The target is DNA-directed RNA polymerase subunit RPC12/RpoP from Rhizobium, or possibly one domain of it.

Target sequence: MPEIHPFKRLRSWTLRTAQDQGQILVVRCDYCRVTYRYLPVDLLELCGDLTLDKVLDRFRCNRCGKKHYLNLKLHFPHGSEYGSLPVRRLKEVRTVAVPIWSEDVLR

Starting nanobody, numbered sequentially along the chain: QVQLVESGGGVVQPGRSLRLSCAASGSLDRFLSIGWYRQAPGKQRELVASISLQRGRINYADSVKGRFTISRDNSKNTMYLQMNSLKPEDTAVYYCYANDPGAGGDDDDDDYDYWGQGTQVTVSS

A model of the two together, with the target as the first chain:
């Protein structure tokens, strides 16, 4: 397996690339040292086919809420991990109406 | 295996400065992030400063912003923590830290956190 420079994959790979290569996105917060795992299919539904650096820019840590401590790596799951590796799954995406008002005069 | 060795700790008066060094046994460029944590007696280990090598970002804990500066010298495989205007609450064991994304490629399950052995910083009131 060739060595992969972390900075090069982050800007050159997209969610589609990660999906096509069977990868899981592993997001780690340096502040909390916690790890979250996501499937490309879920993130594609949520935000479309972005480069991985732009995907990472949309995250905040679920524990501390900070966004500037996040790093990303890719992981190819082993057979033994199916059924046991915890991942976060996208359950639904809701759309809410946001009213926009302007001031005018009675006519 | 990567080894991290801290140096530069000591006992200083409040308001003085110290510079900590962390020498790595290999290149710093392999890590996703590097940084410094500290642990005071009876408290949990807390982040002081970090460099995300992946993101090109430097972060500081609120308690040290404006007083501490993290830096690195890739030619010496060494990172530094310049600690100015030291306060008694900065008293702790300081650990250098590196997050290694793994030995290579897509086959790795987990990353590794490497820690130094720690260096004591004591700020006497």

All structures and binding outcomes here come from computational prediction, not measurement.

L53V is predicted to be an affinity-neutral change. In the starting design, Leu53 of the binder's CDR2 rests against Phe7, in a helix of the target. The shorter valine keeps no stable contact with the target, so the contact with Phe7 appears dispensable. The starting design remains the current lead.

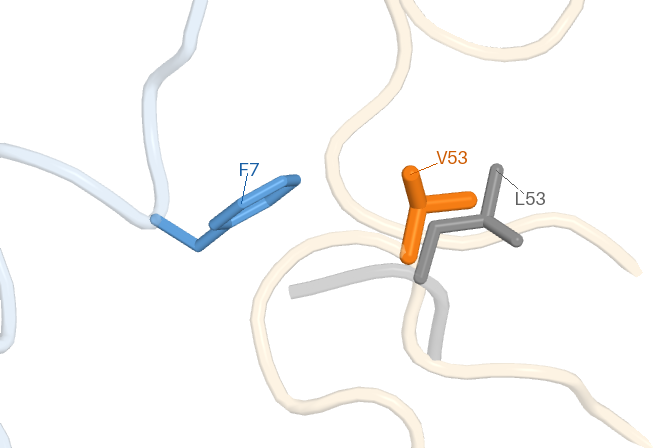
L53V beside target Phe7, with the old side chain in gray, the new one in orange and target residues in blue. Only one of the repeated predictions is pictured each time, with dashes for its possible hydrogen bonds; the text counts only contacts that most of the models share.

For binding to the target, Q54Y is predicted to be very harmful. Gln54, also in CDR2, lies against target Phe7, Leu10, Asn71 and Leu72 and hydrogen bonds to the Leu72 backbone, spanning a helix and a strand. With tyrosine, the complex cannot be modelled reliably. A plausible inference is that the site suits a slender side chain with an amide tip, which a rigid ring cannot imitate. The edit is dropped.

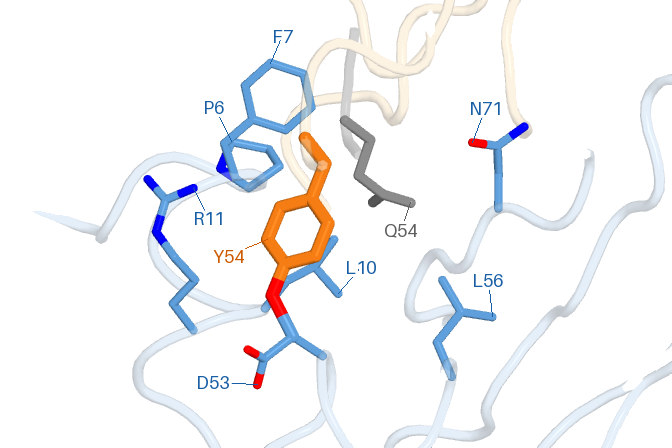
Q54Y among target residues including Phe7, Leu10, Leu56 and Asn71.

Q54F greatly weakens the predicted interaction with the target. Again no dependable binding arrangement emerges, and the current lead stands. Phenylalanine lacks tyrosine's hydroxyl, so that group alone is unlikely to explain the previous result. Both rings add bulk and remove the amide that bonds to target Leu72, and these variants cannot separate the two effects.

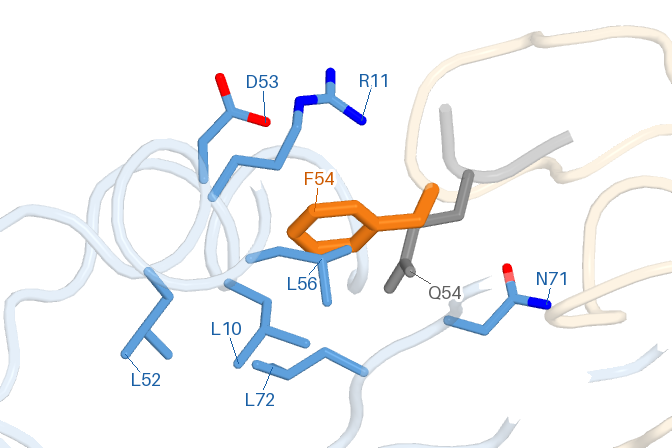
Q54F with target Leu10, Leu56, Asn71 and Leu72 nearby.

The modelled effect of L53G on binding is strongly unfavorable. The complex no longer has a well-defined structure, and the edit is discarded. Losing the contact with target Phe7 is not a sufficient explanation, since valine loses it at no evident cost. More likely, glycine loosens CDR2 or removes support it needs to present the neighboring binder residue Gln54.

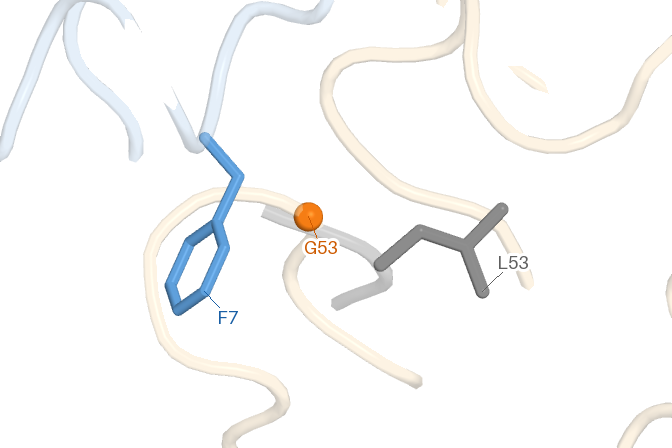
L53G next to target Phe7.

L32I/A103P is predicted to be an affinity-enhancing change. In CDR1, Leu32 touches target Asn71, and isoleucine keeps that contact while also reaching Lys73 on the same strand. Position 103, in CDR3, has no persistent target contact as either alanine or proline. The gain could come from closer packing, from proline restraining a glycine-rich loop, or from both. This variant becomes the current lead.

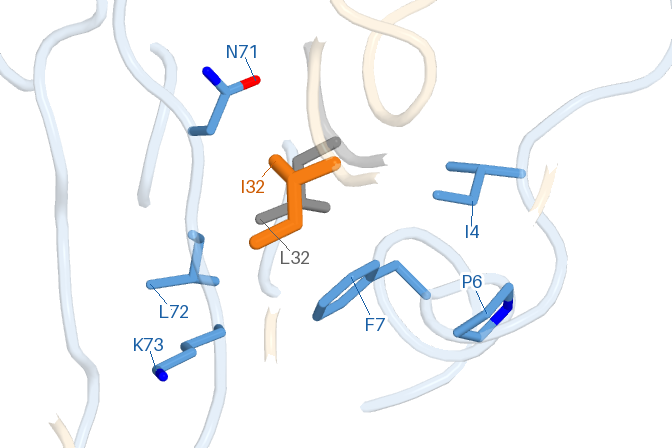
L32I with target residues including Phe7, Asn71, Leu72 and Lys73.

For binding to the target, P101M is expected to be beneficial. Pro101 in CDR3 only grazes target Lys73, whereas methionine lies across Val26, Arg28, Asn71, Leu72 and Lys73. A longer nonpolar side chain suits this strand surface because arginine and lysine offer hydrocarbon stems beneath their charged tips.

The binder also repositions. Its Asn99 meets target Arg28, and the backbones of its Gly102 and Pro103 hydrogen bond to target Lys73 and His75, respectively. The edit thus seems both to fill a vacant patch and to let the loop settle against the target. It joins the current lead.

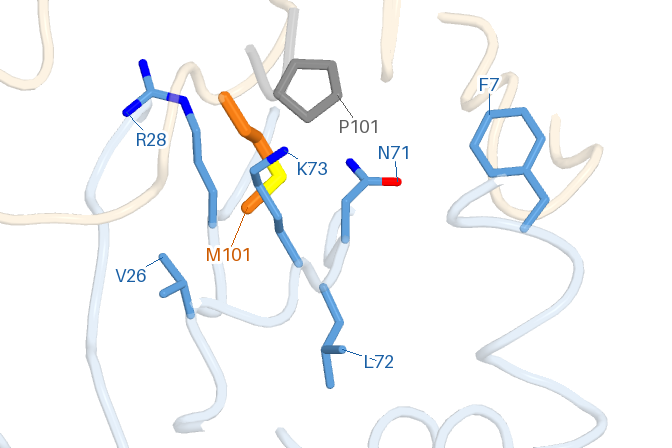
P101M against target Val26, Arg28, Asn71, Leu72 and Lys73.

I32D/S50P/R57N/D109E weakens the predicted interaction with the target. Asp32 trades isoleucine's contact with target Asn71 for a salt bridge to Lys73, and Pro50 in CDR2 sits more firmly against target Tyr69 than serine does. However, Asn57 in CDR2 gives up arginine's hydrogen bond and packing with target His68, and Glu109 in CDR3 gives up aspartate's with target Thr35.

As the binder moves, its CDR3 backbone gains hydrogen bonds to target Lys73 and Arg37, but its Gln54 leaves target Leu10, and its framework residues Tyr37 and Tyr97 lose interactions with target Arg33. The new contacts apparently do not repay the losses, though no single edit can be blamed. None is kept.

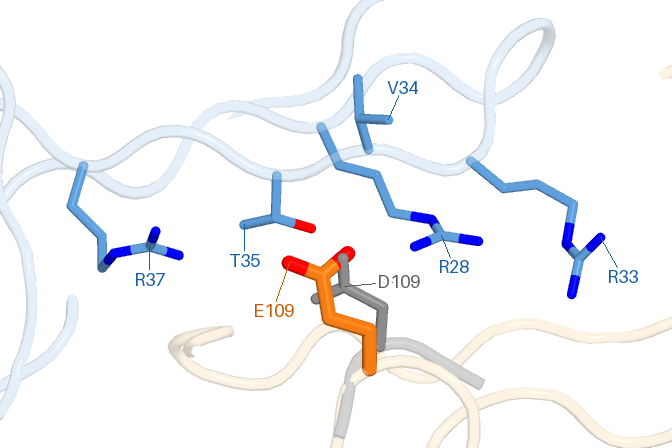
D109E near target Arg33, Val34, Thr35 and Arg37.

N99D/D113E has essentially no modelled effect on binding. Both positions are in CDR3. Asn99 lies against target Arg28, while its replacement sits near target Asp30, a like charge, without forming a salt bridge. Asp113 pairs with both Arg28 and Arg33 of the target, and the longer glutamate keeps only Arg28, which it also lies alongside. The binder shifts and loses some other contacts, including the bond from its Gly102 backbone to target Lys73. Adding negative charge near these arginines is evidently no guarantee of a gain, and the current lead is unchanged.

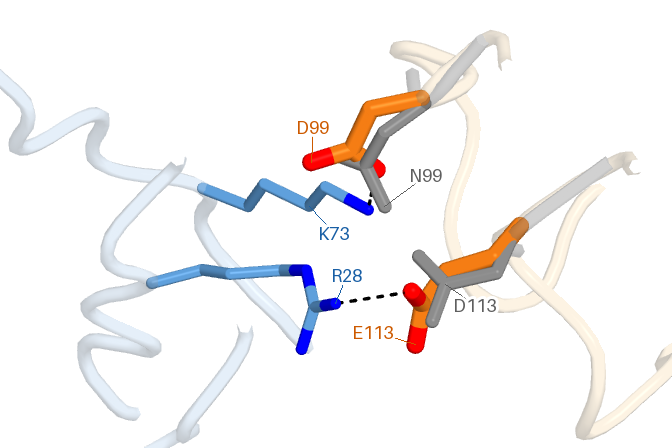
D113E and N99D near target Arg28 and Lys73, with the old binder superimposed on the new pose.

D29S is predicted to be an affinity-neutral change. This CDR1 position has no lasting contact with the target as either aspartate or serine, which fits the indifference to its charge. The current lead keeps Asp29.

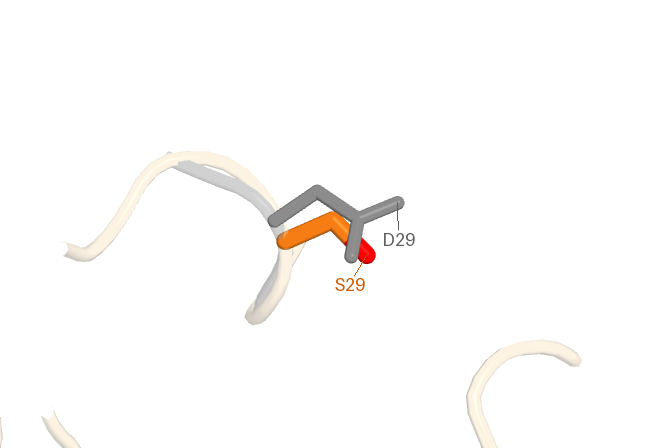
D29S, with no target residue close enough to be drawn.

For binding to the target, S50T/G105A/D106T/D109G is expected to be inconsequential. Thr50, like serine, only brushes target Tyr69. In CDR3, Ala105 preserves glycine's backbone hydrogen bond to target Arg37 and adds packing with Arg37, His75 and Leu85. Thr106 removes a negative charge close to target Glu81, but also loses a backbone bond to that residue, and Gly109 loses the hydrogen bond to target Thr35. Elsewhere, the binder's Gly104 backbone bonds to target Lys73 while its Asn99 leaves target Arg28. Gains and losses plausibly cancel, and the edits are not carried forward.

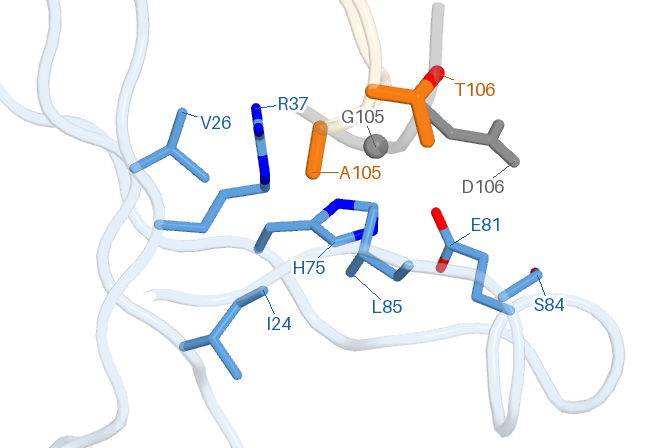
G105A and D106T among target residues including Arg37, His75, Glu81 and Leu85.

S52F greatly weakens the predicted interaction with the target. Ser52 in CDR2 hydrogen bonds to target Asn71, which the binder's Ile32, Gln54 and Met101 also touch. Phenylalanine yields no trustworthy model of the complex, so there are no new contacts to inspect. The likely reason is that a large ring crowds this closely surrounded spot and cannot replace the hydroxyl's bond. Serine stays.

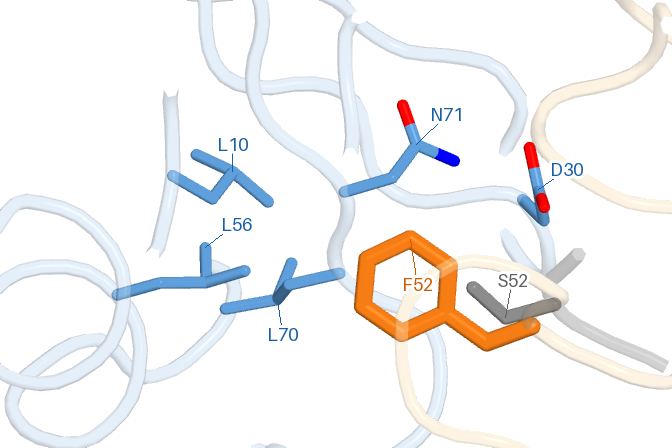
S52F near target Leu10, Asp30, Leu56, Leu70 and Asn71.

The modelled effect of G102K/G105A on binding is unfavorable. In the current lead, these CDR3 glycines make backbone hydrogen bonds to target Lys73 and Arg37, respectively. Both bonds disappear, with Lys102 scarcely reaching Lys73 and Ala105 making no stable contact. The binder also loses the bonds from its Pro103 to target His75 and from its Tyr37 to target Arg33, and its Asn99 leaves target Arg28.

Since G105A is tolerated in an earlier combination, suspicion falls on the lysine, which brings positive charge to a basic surface and may restrict the backbone. It is not tested alone, however. Neither edit is kept.

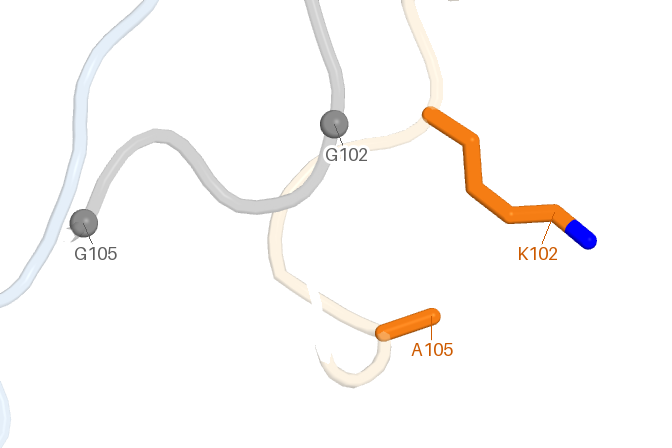
G105A and G102K, with the old binder superimposed on the new pose and no target residue close enough to be drawn.

G104M is predicted to be an affinity-reducing change. Gly104 in CDR3 lightly touches target Val26, Arg37, Lys73 and His75. Methionine settles against His75, and the binder's Arg57 gains a salt bridge to target Asp57, but its Asp109 loses the hydrogen bond to target Thr35. These contacts do not clearly explain the decline. Glycine may be what allows the loop to lie close to the strands, and it is retained.

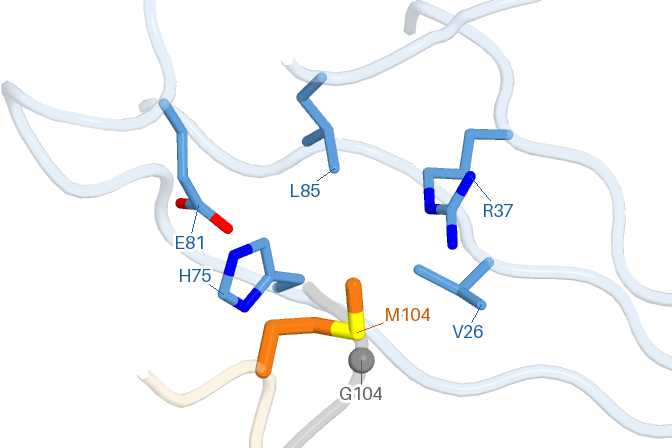
G104M with target Val26, Arg37, His75, Glu81 and Leu85.

For binding to the target, Q54V/Y97D/G102E/D106S is expected to be very harmful. Val54 touches target Pro6, Leu10 and Asn71, but loses Phe7 and Leu72, including glutamine's hydrogen bond. Asp97 abandons tyrosine's packing with target Arg33 and forms no salt bridge in return. Glu102 does pair with target Lys73, in place of glycine's backbone bond, while Ser106 loses touch with target Glu81.

The binder shifts, gaining a bond from its Asp100 backbone to target Lys73 but losing interactions with target Arg33, His68 and His75. The damage cannot be assigned to one edit, although it fits the earlier signs that position 54 needs its amide. The current lead stands.

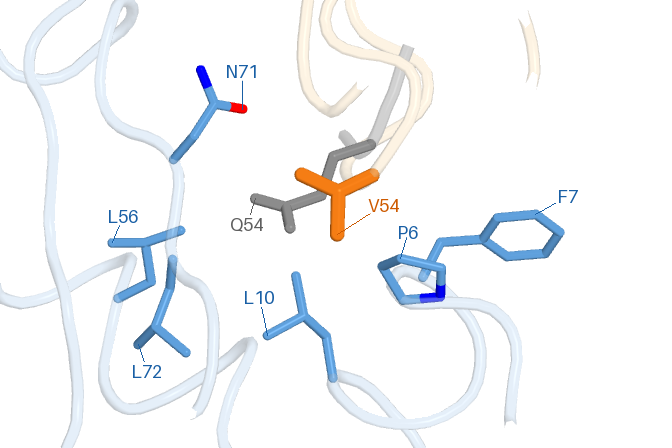
Q54V among target Pro6, Phe7, Leu10, Leu56, Asn71 and Leu72.

D29S/N99D/M101I/D108N strengthens the predicted interaction with the target. Asp99 keeps asparagine's contact with target Arg28 and adds salt bridges to Arg28 and Arg33, despite the nearby negative charge of target Asp30. Ile101 retains methionine's packing with target Val26, Arg28, Asn71 and Lys73, lets go of Leu72, and bonds to Lys73 through its backbone. Ser29 just skims target His5, and position 108 in CDR3 has no stable contact before or after.

The binder resettles so that its Ile32 again touches target Lys73, and its Asp100 makes both a backbone bond and a salt bridge to that lysine. It gives up the bonds from its Gly102 to target Lys73 and from its Tyr37 to target Arg33, and the packing of its Asn59 with target His68. N99D forms no salt bridges when paired with D113E, so its value probably depends on how the surrounding loop places it. No edit is isolated here, and all four enter the current lead.

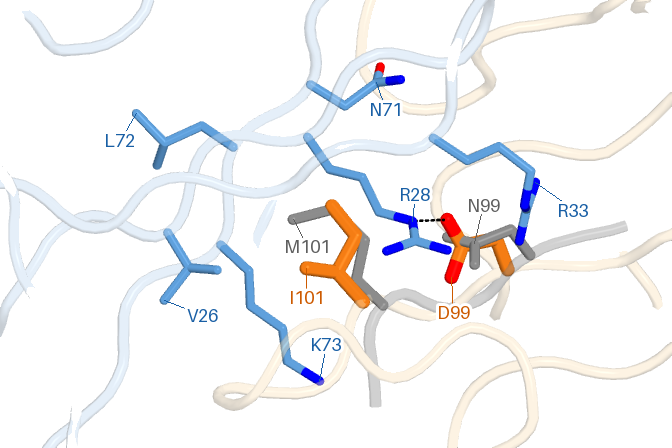
M101I and N99D with target Val26, Arg28, Arg33, Asn71, Leu72 and Lys73.

The modelled effect of D100M on binding is unfavorable. Methionine at this CDR3 position keeps the backbone hydrogen bond to target Lys73 but cannot make aspartate's salt bridge. The binder shifts, its Asp99 leaves target Arg28 to pair with Lys73, and its Leu53 parts from target Phe7. This suggests that the adjacent aspartates divide the work, with Asp100 serving the lysine and leaving Asp99 free for the arginines. Asp100 stays.

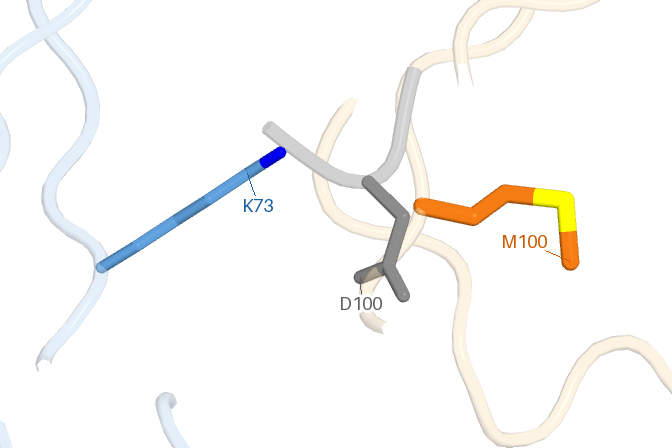
D100M beside target Lys73.

The best design overall is the D29S/N99D/M101I/D108N variant, which differs from the start by D29S/L32I/N99D/P101I/A103P/D108N. It is predicted to bind far better than the starting nanobody, and its interface is modelled with confidence.

Final sequence: QVQLVESGGGVVQPGRSLRLSCAASGSLSRFISIGWYRQAPGKQRELVASISLQRGRINYADSVKGRFTISRDNSKNTMYLQMNSLKPEDTAVYYCYADDIGPGGDDNDDDYDYWGQGTQVTVSS

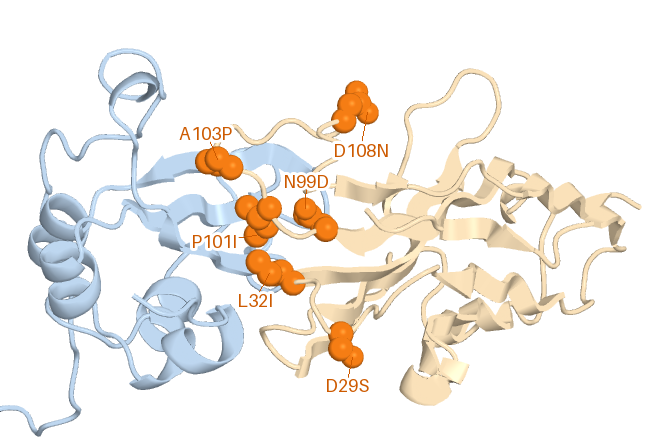
The whole final complex, with the target in pale blue, the binder in pale orange and side chains that differ from the start as orange spheres.

The predictions favor a binder that keeps a precise CDR2 fit around target Asn71. That means a small hydrogen-bonding serine at position 52, an aliphatic leucine or valine at 53, and glutamine at 54 to reach the target's Leu72 backbone. Around this center, the best design has Ile32 against target Asn71 and Lys73, Arg55 paired with target Asp57, and Arg57 and Asn59 bonded to target His68. Its Ser33 and Tyr37 bond to target Asp30, its Leu47 covers target Tyr31 and Tyr69, and its Trp115 meets target Arg33. Most of these supporting positions are never varied alone, so their individual worth is unknown.

In CDR3, the predictions favor nonpolar packing flanked by well-placed acids. Methionine or isoleucine at 101 covers target Val26 and the stems of Arg28 and Lys73. Asp100 pairs with target Lys73, Asp99 and Asp113 with Arg28 and Arg33, and Asp107 with Arg28. Glycine looks the safer choice at 104 and, less certainly, at 102, on either side of Pro103, while position 29 appears permissive. The models argue against aromatic rings at 52 or 54, glycine at 53, removing the charge at 100, and accepting a new salt bridge at the expense of established packing and hydrogen bonds.